# Nanobody replacements against a carrier domain-containing protein

An aspartate exposed on a helix was the landmark of this site on the target, a carrier domain-containing protein from Alphaproteobacteria. All structures and effects on binding were computed, and none was tested experimentally.

Target sequence: MPIIAASEDTMRATAISDWMVNYISSVIDMPKDSFPVNERFDNYGLDSVEITIMCGMMEEQYEIEVSPSEVFDNPSVAALSSHIAQRISERSATI

Starting nanobody (VHH): QLQLVESGGGLVQAGGSLRLSCTASGSTDAMGWFRQGPGKEREFVASIYIFTGRIYYVDSVKGRFTISRDNAKNTLYLQMNSLKSEDTAVYYCAAIPLDLRNGKLHWGKGTRVTVSS

The predicted pose of the binder on its target:
Amino acid sequence: MPIIAASEDTMRATAISDWMVNYISSVIDMPKDSFPVNERFDNYGLDSVEITIMCGMMEEQYEIEVSPSEVFDNPSVAALSSHIAQRISERSATI
Amino acid sequence: QLQLVESGGGLVQAGGSLRLSCTASGSTDAMGWFRQGPGKEREFVASIYIFTGRIYYVDSVKGRFTISRDNAKNTLYLQMNSLKSEDTAVYYCAAIPLDLRNGKLHWGKGTRVTVSS
Repeated sequence: MPIIAASEDTMRATAISDWMVNYISSVIDMPKDSFPVNERFDNYGLDSVEITIMCGMMEEQYEIEVSPSEVFDNPSVAALSSHIAQRISERSATI
Repeated sequence: QLQLVESGGGLVQAGGSLRLSCTASGSTDAMGWFRQGPGKEREFVASIYIFTGRIYYVDSVKGRFTISRDNAKNTLYLQMNSLKSEDTAVYYCAAIPLDLRNGKLHWGKGTRVTVSS
């Protein structure tokens, strides 16, 4: 069970992960059930073109820029979703 | 601005059942239930995610509570069975709006559940 008693970040990160799983499953032949959220994108064939398109879709969905360096530093669904969730949290706190 | 309205709380005897509802004024990425018991911090109960339909529960309610959602009505439900005195709390609906622009979870006002022995 994830620890989310007072933490909005866990629910936010999970929502982004859920979006990414749905998106990636729609563009390549991977199951939504038991999706390998910790596996690197390149290990299951999500190439640089598809990653660039996904980043653009995420920017549209969440109104946040997603750079290639962020994907390089966070190269899985779990890592990138947590990173983007943290960025969104920081944006809300600094208005 | 996303608004959440809970209903269905009340007084019930241990072993009984209640169904909570939460209607959202707009589209959401995720919805869930949290609760705050007397003298306790708010804790997670259950959540449901719209894109894959994935559901999570806190261990203490597994097998007893069922979360579900009517997407056409933007309404979240929590069916609570086999209620225990430990389930006494104010239950809050929480949601993440679809656009995430401000990044905040939105919260309802809460609905009180009291489980008596």

Numbering is sequential along each chain, not by an antibody scheme, and replaced residues always belong to the binder. In the starting model, binder Tyr49, Phe51 and Thr52 surrounded that aspartate, Asp18, while the long loop from Ile96 to Leu105 reached target Glu8, Met11, Arg12 and neighboring helices.

1. The first candidate was F51Y/R54S. Phe51 had lain against target Asp18, Trp19 and Asn22, and Arg54 had hydrogen-bonded to the backbone of target Lys32. The pair seemed to leave predicted affinity higher and was kept. Tyr51 preserved the ring's contacts and added a hydrogen bond to target Gln61, while Ser54 only grazed Asp18. The new hydroxyl plausibly helped, although neither replacement was tried alone.

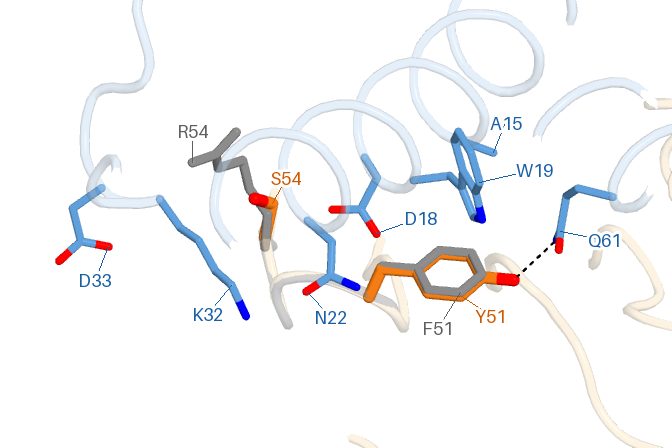
F51Y/R54S near target Asp18, Trp19, Lys32 and Gln61, with old side chains gray, new ones orange and target residues blue. Dashes in these pictures mark polar contacts in a single prediction; the text counts only contacts that most of the models share.

2. Y49Q/Y51F removed that hydroxyl and replaced Tyr49, which had covered target Met11, Thr14, Ala15 and Asp18. Versus the best design so far, the candidate was predicted to bind far more weakly. Gln49 reached only Ala15 and Asp18, and Phe51 had no stable contact. Since phenylalanine had fitted there originally, losing the broad ring at 49 probably contributed.

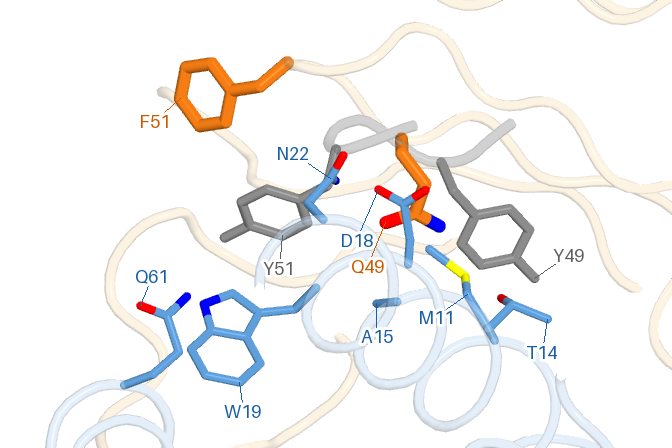
Y49Q/Y51F beside target Met11, Thr14, Ala15, Asp18 and Trp19.

3. K104R exchanged a long-loop lysine that had only brushed target Arg12. The computed change in binding was negligible, and lysine stayed. Arginine skimmed target Glu8 and Arg12, apparently preserving the charge without adding a firm contact.

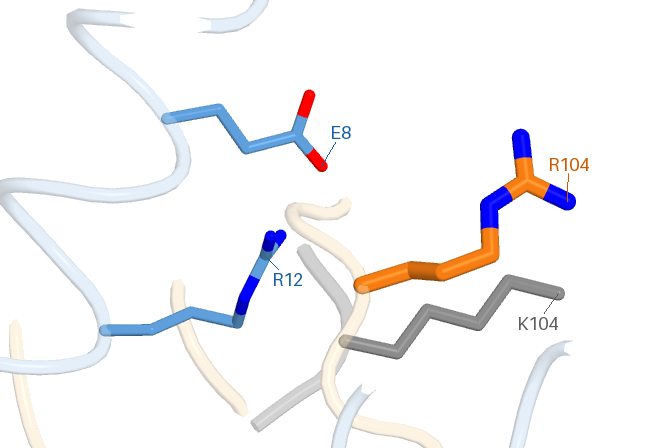
K104R with target Glu8 and Arg12.

4. G32I/R101N altered a glycine at the edge of target Met11 and an arginine that had rested on target Gln61 and Tyr62, bonding to the Gln61 backbone. Modeled target engagement was greatly reduced relative to the best design so far. The candidate could not be placed reliably. Isoleucine may have crowded a space that suited glycine, but no contacts could confirm this.

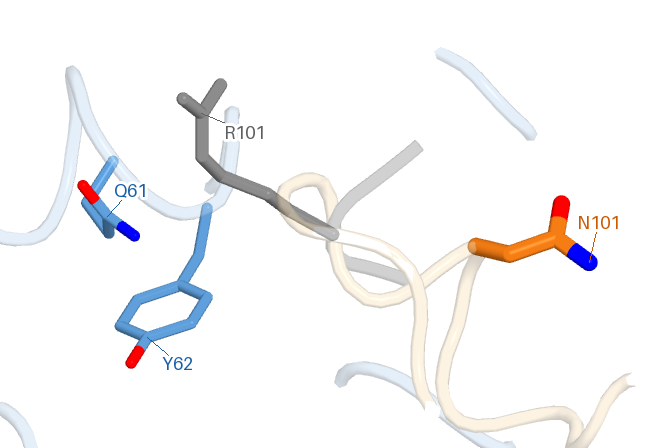
R101N laid onto the earlier design's pose, beside target Gln61 and Tyr62.

5. I96L/R101S replaced the same arginine along with Ile96, which had touched target Met11 and Arg12. This candidate was predicted to perform better than the best design so far, and both replacements were carried forward. Leu96 stayed on Met11, Ser101 made a backbone hydrogen bond with target Arg91, and binder Lys104 settled against target Glu8. The loop may have seated more comfortably, through either replacement or both.

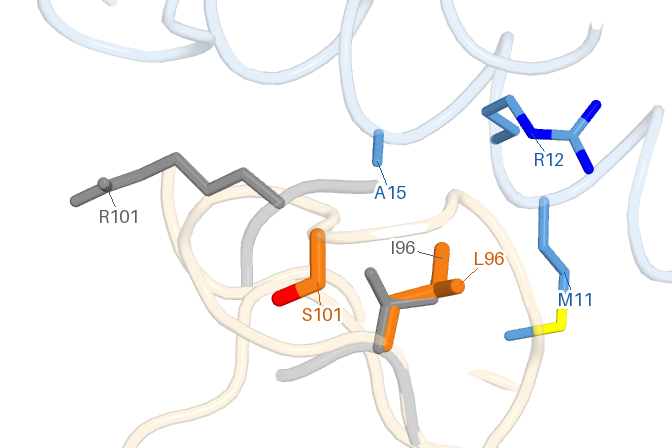
I96L/R101S near target Met11, Arg12 and Ala15, with the old binder laid onto the new pose.

6. D29F/Y49S removed a negative charge near target Asp18, together with the ring lying over target Thr14, Ala15 and Asp18. The model suggested much looser binding than for the best design so far. No dependable arrangement emerged. Any relief of charge repulsion was probably outweighed by shrinking Tyr49, though the added phenylalanine could also have interfered.

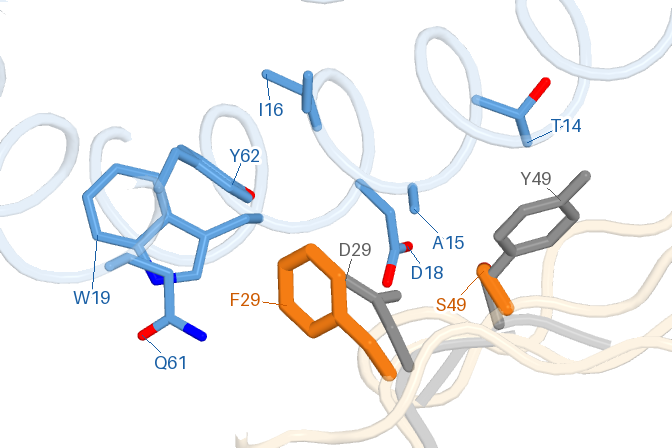
D29F/Y49S with target Thr14, Ala15, Asp18, Trp19 and Tyr62.

7. G53R/G103P replaced two glycines: Gly53 had grazed target Asp18, and Gly103 had made a backbone hydrogen bond with target Arg12. Predicted affinity seemed to stay about where it was, and neither was adopted. Pro103 kept that bond and met target Ile88 and Ser92, while Arg53 remained peripheral. New salt bridges elsewhere may have been offset by losses, including binder Asn102's bond to Ser92.

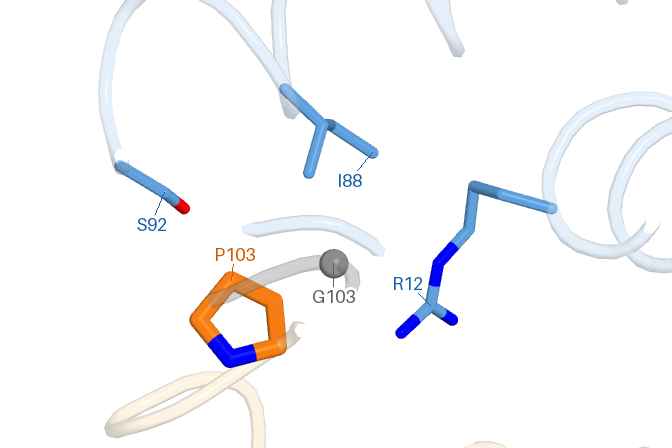
G103P among target Arg12, Ile88 and Ser92.

8. K104V acted alone on the lysine now resting against target Glu8. Compared with the best design so far, the candidate was expected to bind more weakly. Valine lost Glu8 and scarcely reached target Arg12. Given that arginine had been tolerated, a long, positive side chain probably suited this spot beside an acidic residue.

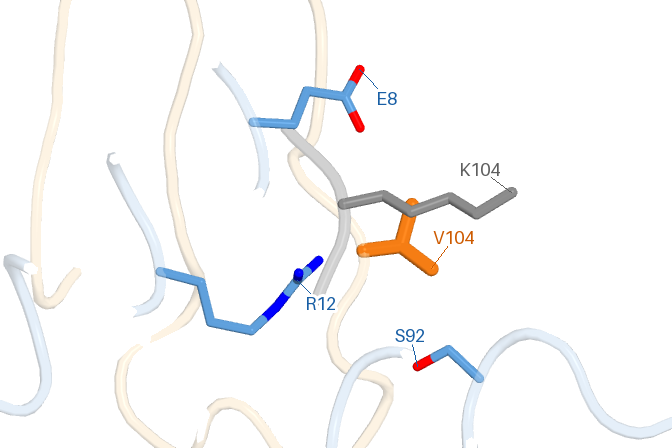
K104V near target Glu8, Arg12 and Ser92.

9. G103T/L105V changed the glycine bonded to target Arg12 and a leucine lying on target Glu8 and Met11. Computed binding showed essentially no change, so the pair was set aside. Thr103 added contact with target Ile88 and a hydrogen bond to Ser92, whereas Val105 kept its packing but lost a backbone bond to Glu8. Gains and losses may have canceled.

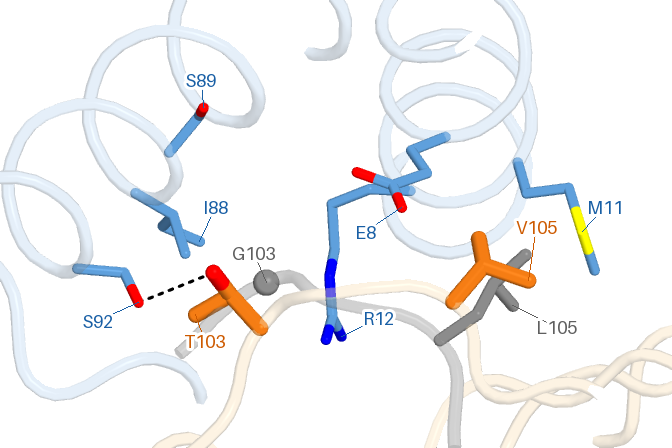
G103T/L105V with target Glu8, Met11, Arg12, Ile88 and Ser92.

10. P97R replaced a long-loop proline that had no lasting contact with the target. Modeled engagement improved relative to the best design so far, and the replacement was kept. Arg97 made no lasting contact either, but its neighbor Leu98 now lay against target Arg12, Ala15 and Ile16, while binder Leu100 left target Tyr62. The benefit was probably indirect: proline restricts the backbone, and removing it may have let the loop reseat.

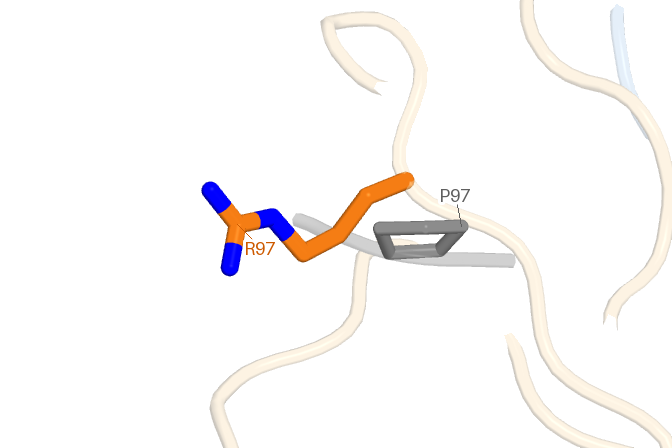
P97R, with no target residue close enough to be drawn.

11. T52Y/G53N enlarged two residues beside target Asp18. Thr52 had hydrogen-bonded to it through both backbone and side chain and touched target Val21, Asn22 and Lys32, while Gly53 was marginal. The candidate was predicted to perform far worse than the best design so far. Tyr52 lost the side-chain bond and Asn22, and Asn53 added little. A new bond from binder Ser54 to Asp18 apparently could not substitute for threonine's closely held hydroxyl.

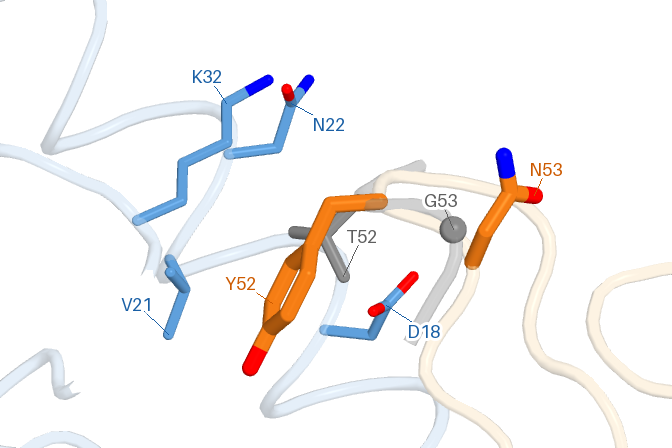
T52Y/G53N beside target Asp18, Val21, Asn22 and Lys32.

12. A30M/Y51L replaced an alanine just within reach of target Met11 and the tyrosine spanning target Asp18, Trp19, Asn22 and Gln61. The modeled complex suggested that binding loosened greatly. The binder shifted, leaving Leu51 without a steady partner and Met30 brushing the target's own Thr52, away from the original site. Losing the aromatic anchor was a likely cause, though methionine's bulk may have shared in it.

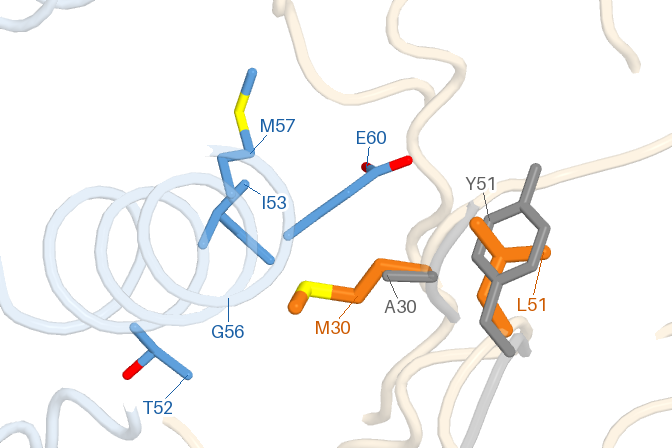
A30M/Y51L with target Thr52, Ile53, Met57 and Glu60, the old binder laid onto the new pose.

13. In M31Y/N102I, the old methionine had only skimmed target Met11, whereas Asn102 had hydrogen-bonded with target Arg12 and Arg91 and touched Ser89. The pair appeared to leave predicted affinity lower. Tyr31 remained marginal, Ile102 touched only target Ile95, and binder Leu98 lost target Ile88. Isoleucine has no side-chain amide for hydrogen bonding, so the loop probably lost a polar tether.

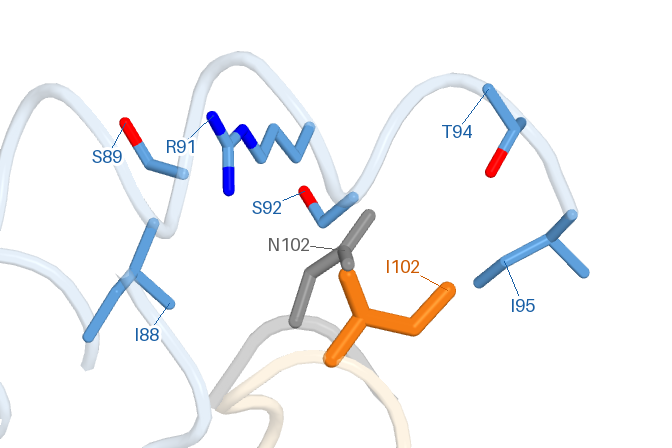
N102I near target Ile88, Ser89, Arg91 and Ile95.

14. D29Y/T52N changed an aspartate on the fringe of target Ala15 and Tyr62, and the threonine bonded to target Asp18. Against the best design so far, the candidate was computed to bind far more weakly. It had no trustworthy placement, so contacts could not explain the result. Losing Thr52 and adding a ring at 29 were both plausible causes.

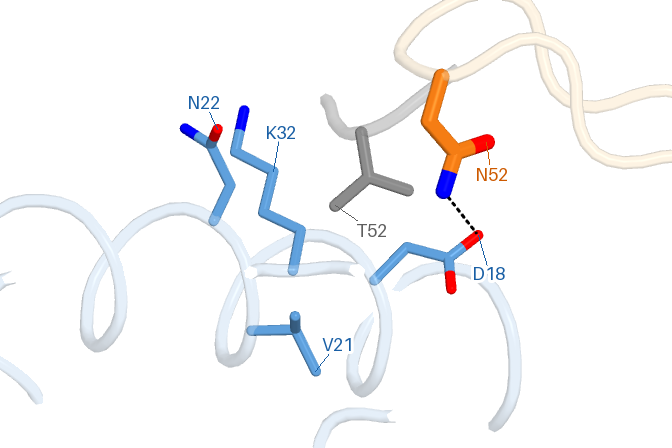
T52N with target Asp18, Val21, Asn22 and Lys32.

15. Y51V/T52K replaced both residues that had gripped target Asp18 through backbone hydrogen bonds. The predicted change in binding was a decrease. Val51 retained target Trp19 and Asn22 but lost Asp18 and Gln61. Lys52 kept the backbone bond yet formed no salt bridge with Asp18, suggesting that fit mattered more here than opposite charge.

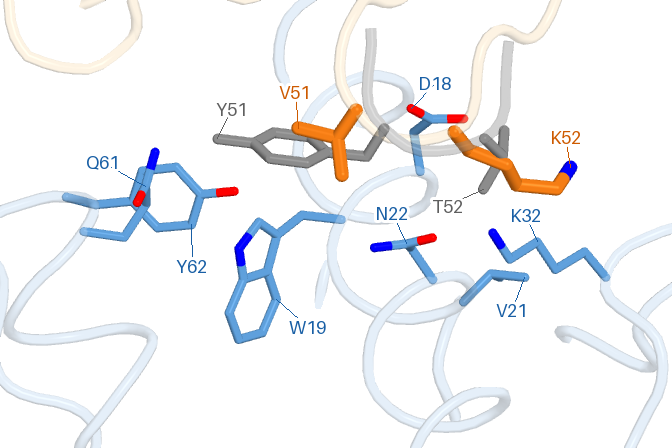
Y51V/T52K among target Asp18, Trp19, Asn22, Lys32 and Gln61.

16. L96I/L98A restored isoleucine beside target Met11 and shortened Leu98, which had nestled among target Arg12, Ala15, Ile16, Tyr62 and Ile88. Modeled engagement fell far below that of the best design so far. The binder shifted, and although Ile96 still met Met11, Ala98 merely grazed target Gln61. Vacating a largely hydrophobic pocket probably mattered most, though the two replacements were not separated.

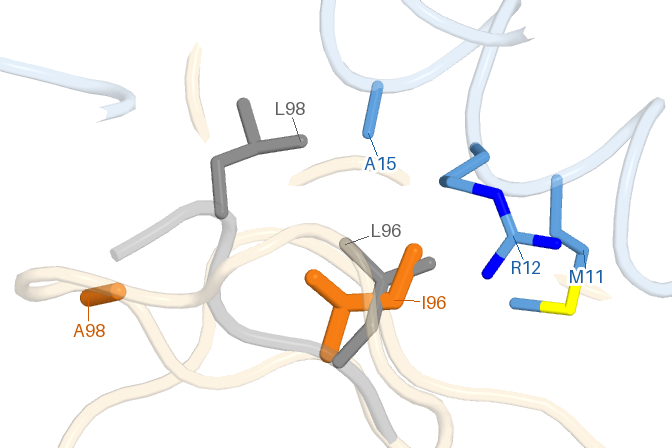
L96I/L98A near target Met11, Arg12 and Ala15, with the old binder laid onto the new pose.

The best design overall was candidate 10, carrying F51Y/R54S/I96L/P97R/R101S. It was predicted to bind far better than the starting nanobody, and its interface was modeled with confidence.

Final sequence: QLQLVESGGGLVQAGGSLRLSCTASGSTDAMGWFRQGPGKEREFVASIYIYTGSIYYVDSVKGRFTISRDNAKNTLYLQMNSLKSEDTAVYYCAALRLDLSNGKLHWGKGTRVTVSS

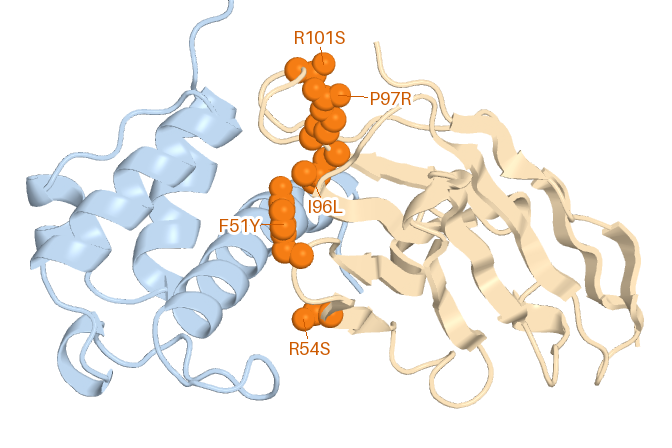
The final complex, with the target pale blue, the binder pale orange and side chains that differ from the start as orange spheres.

The predictions favored a binder that held this target in two places. Around target Asp18, they favored tyrosine at binder position 49 to cover the helix, tyrosine at 51 to reach Trp19 and Gln61, and a compact threonine at 52 to bond with the aspartate. In the long loop, they favored leucine at 96 against target Met11, leucine at 98 in the pocket by target Ile16 and Tyr62, arginine over proline at 97, a hydrogen-bonding asparagine at 102, and a long, positive side chain at 104. Binder positions 53, 103 and 105 tolerated some paired replacements without predicted gain. The models argued against trading either tyrosine for a nonaromatic residue, enlarging Thr52, shortening Leu98, or making 102 or 104 hydrophobic. Added bulk at binder positions 29 to 32 was also suspect, although it was only ever tried alongside another replacement.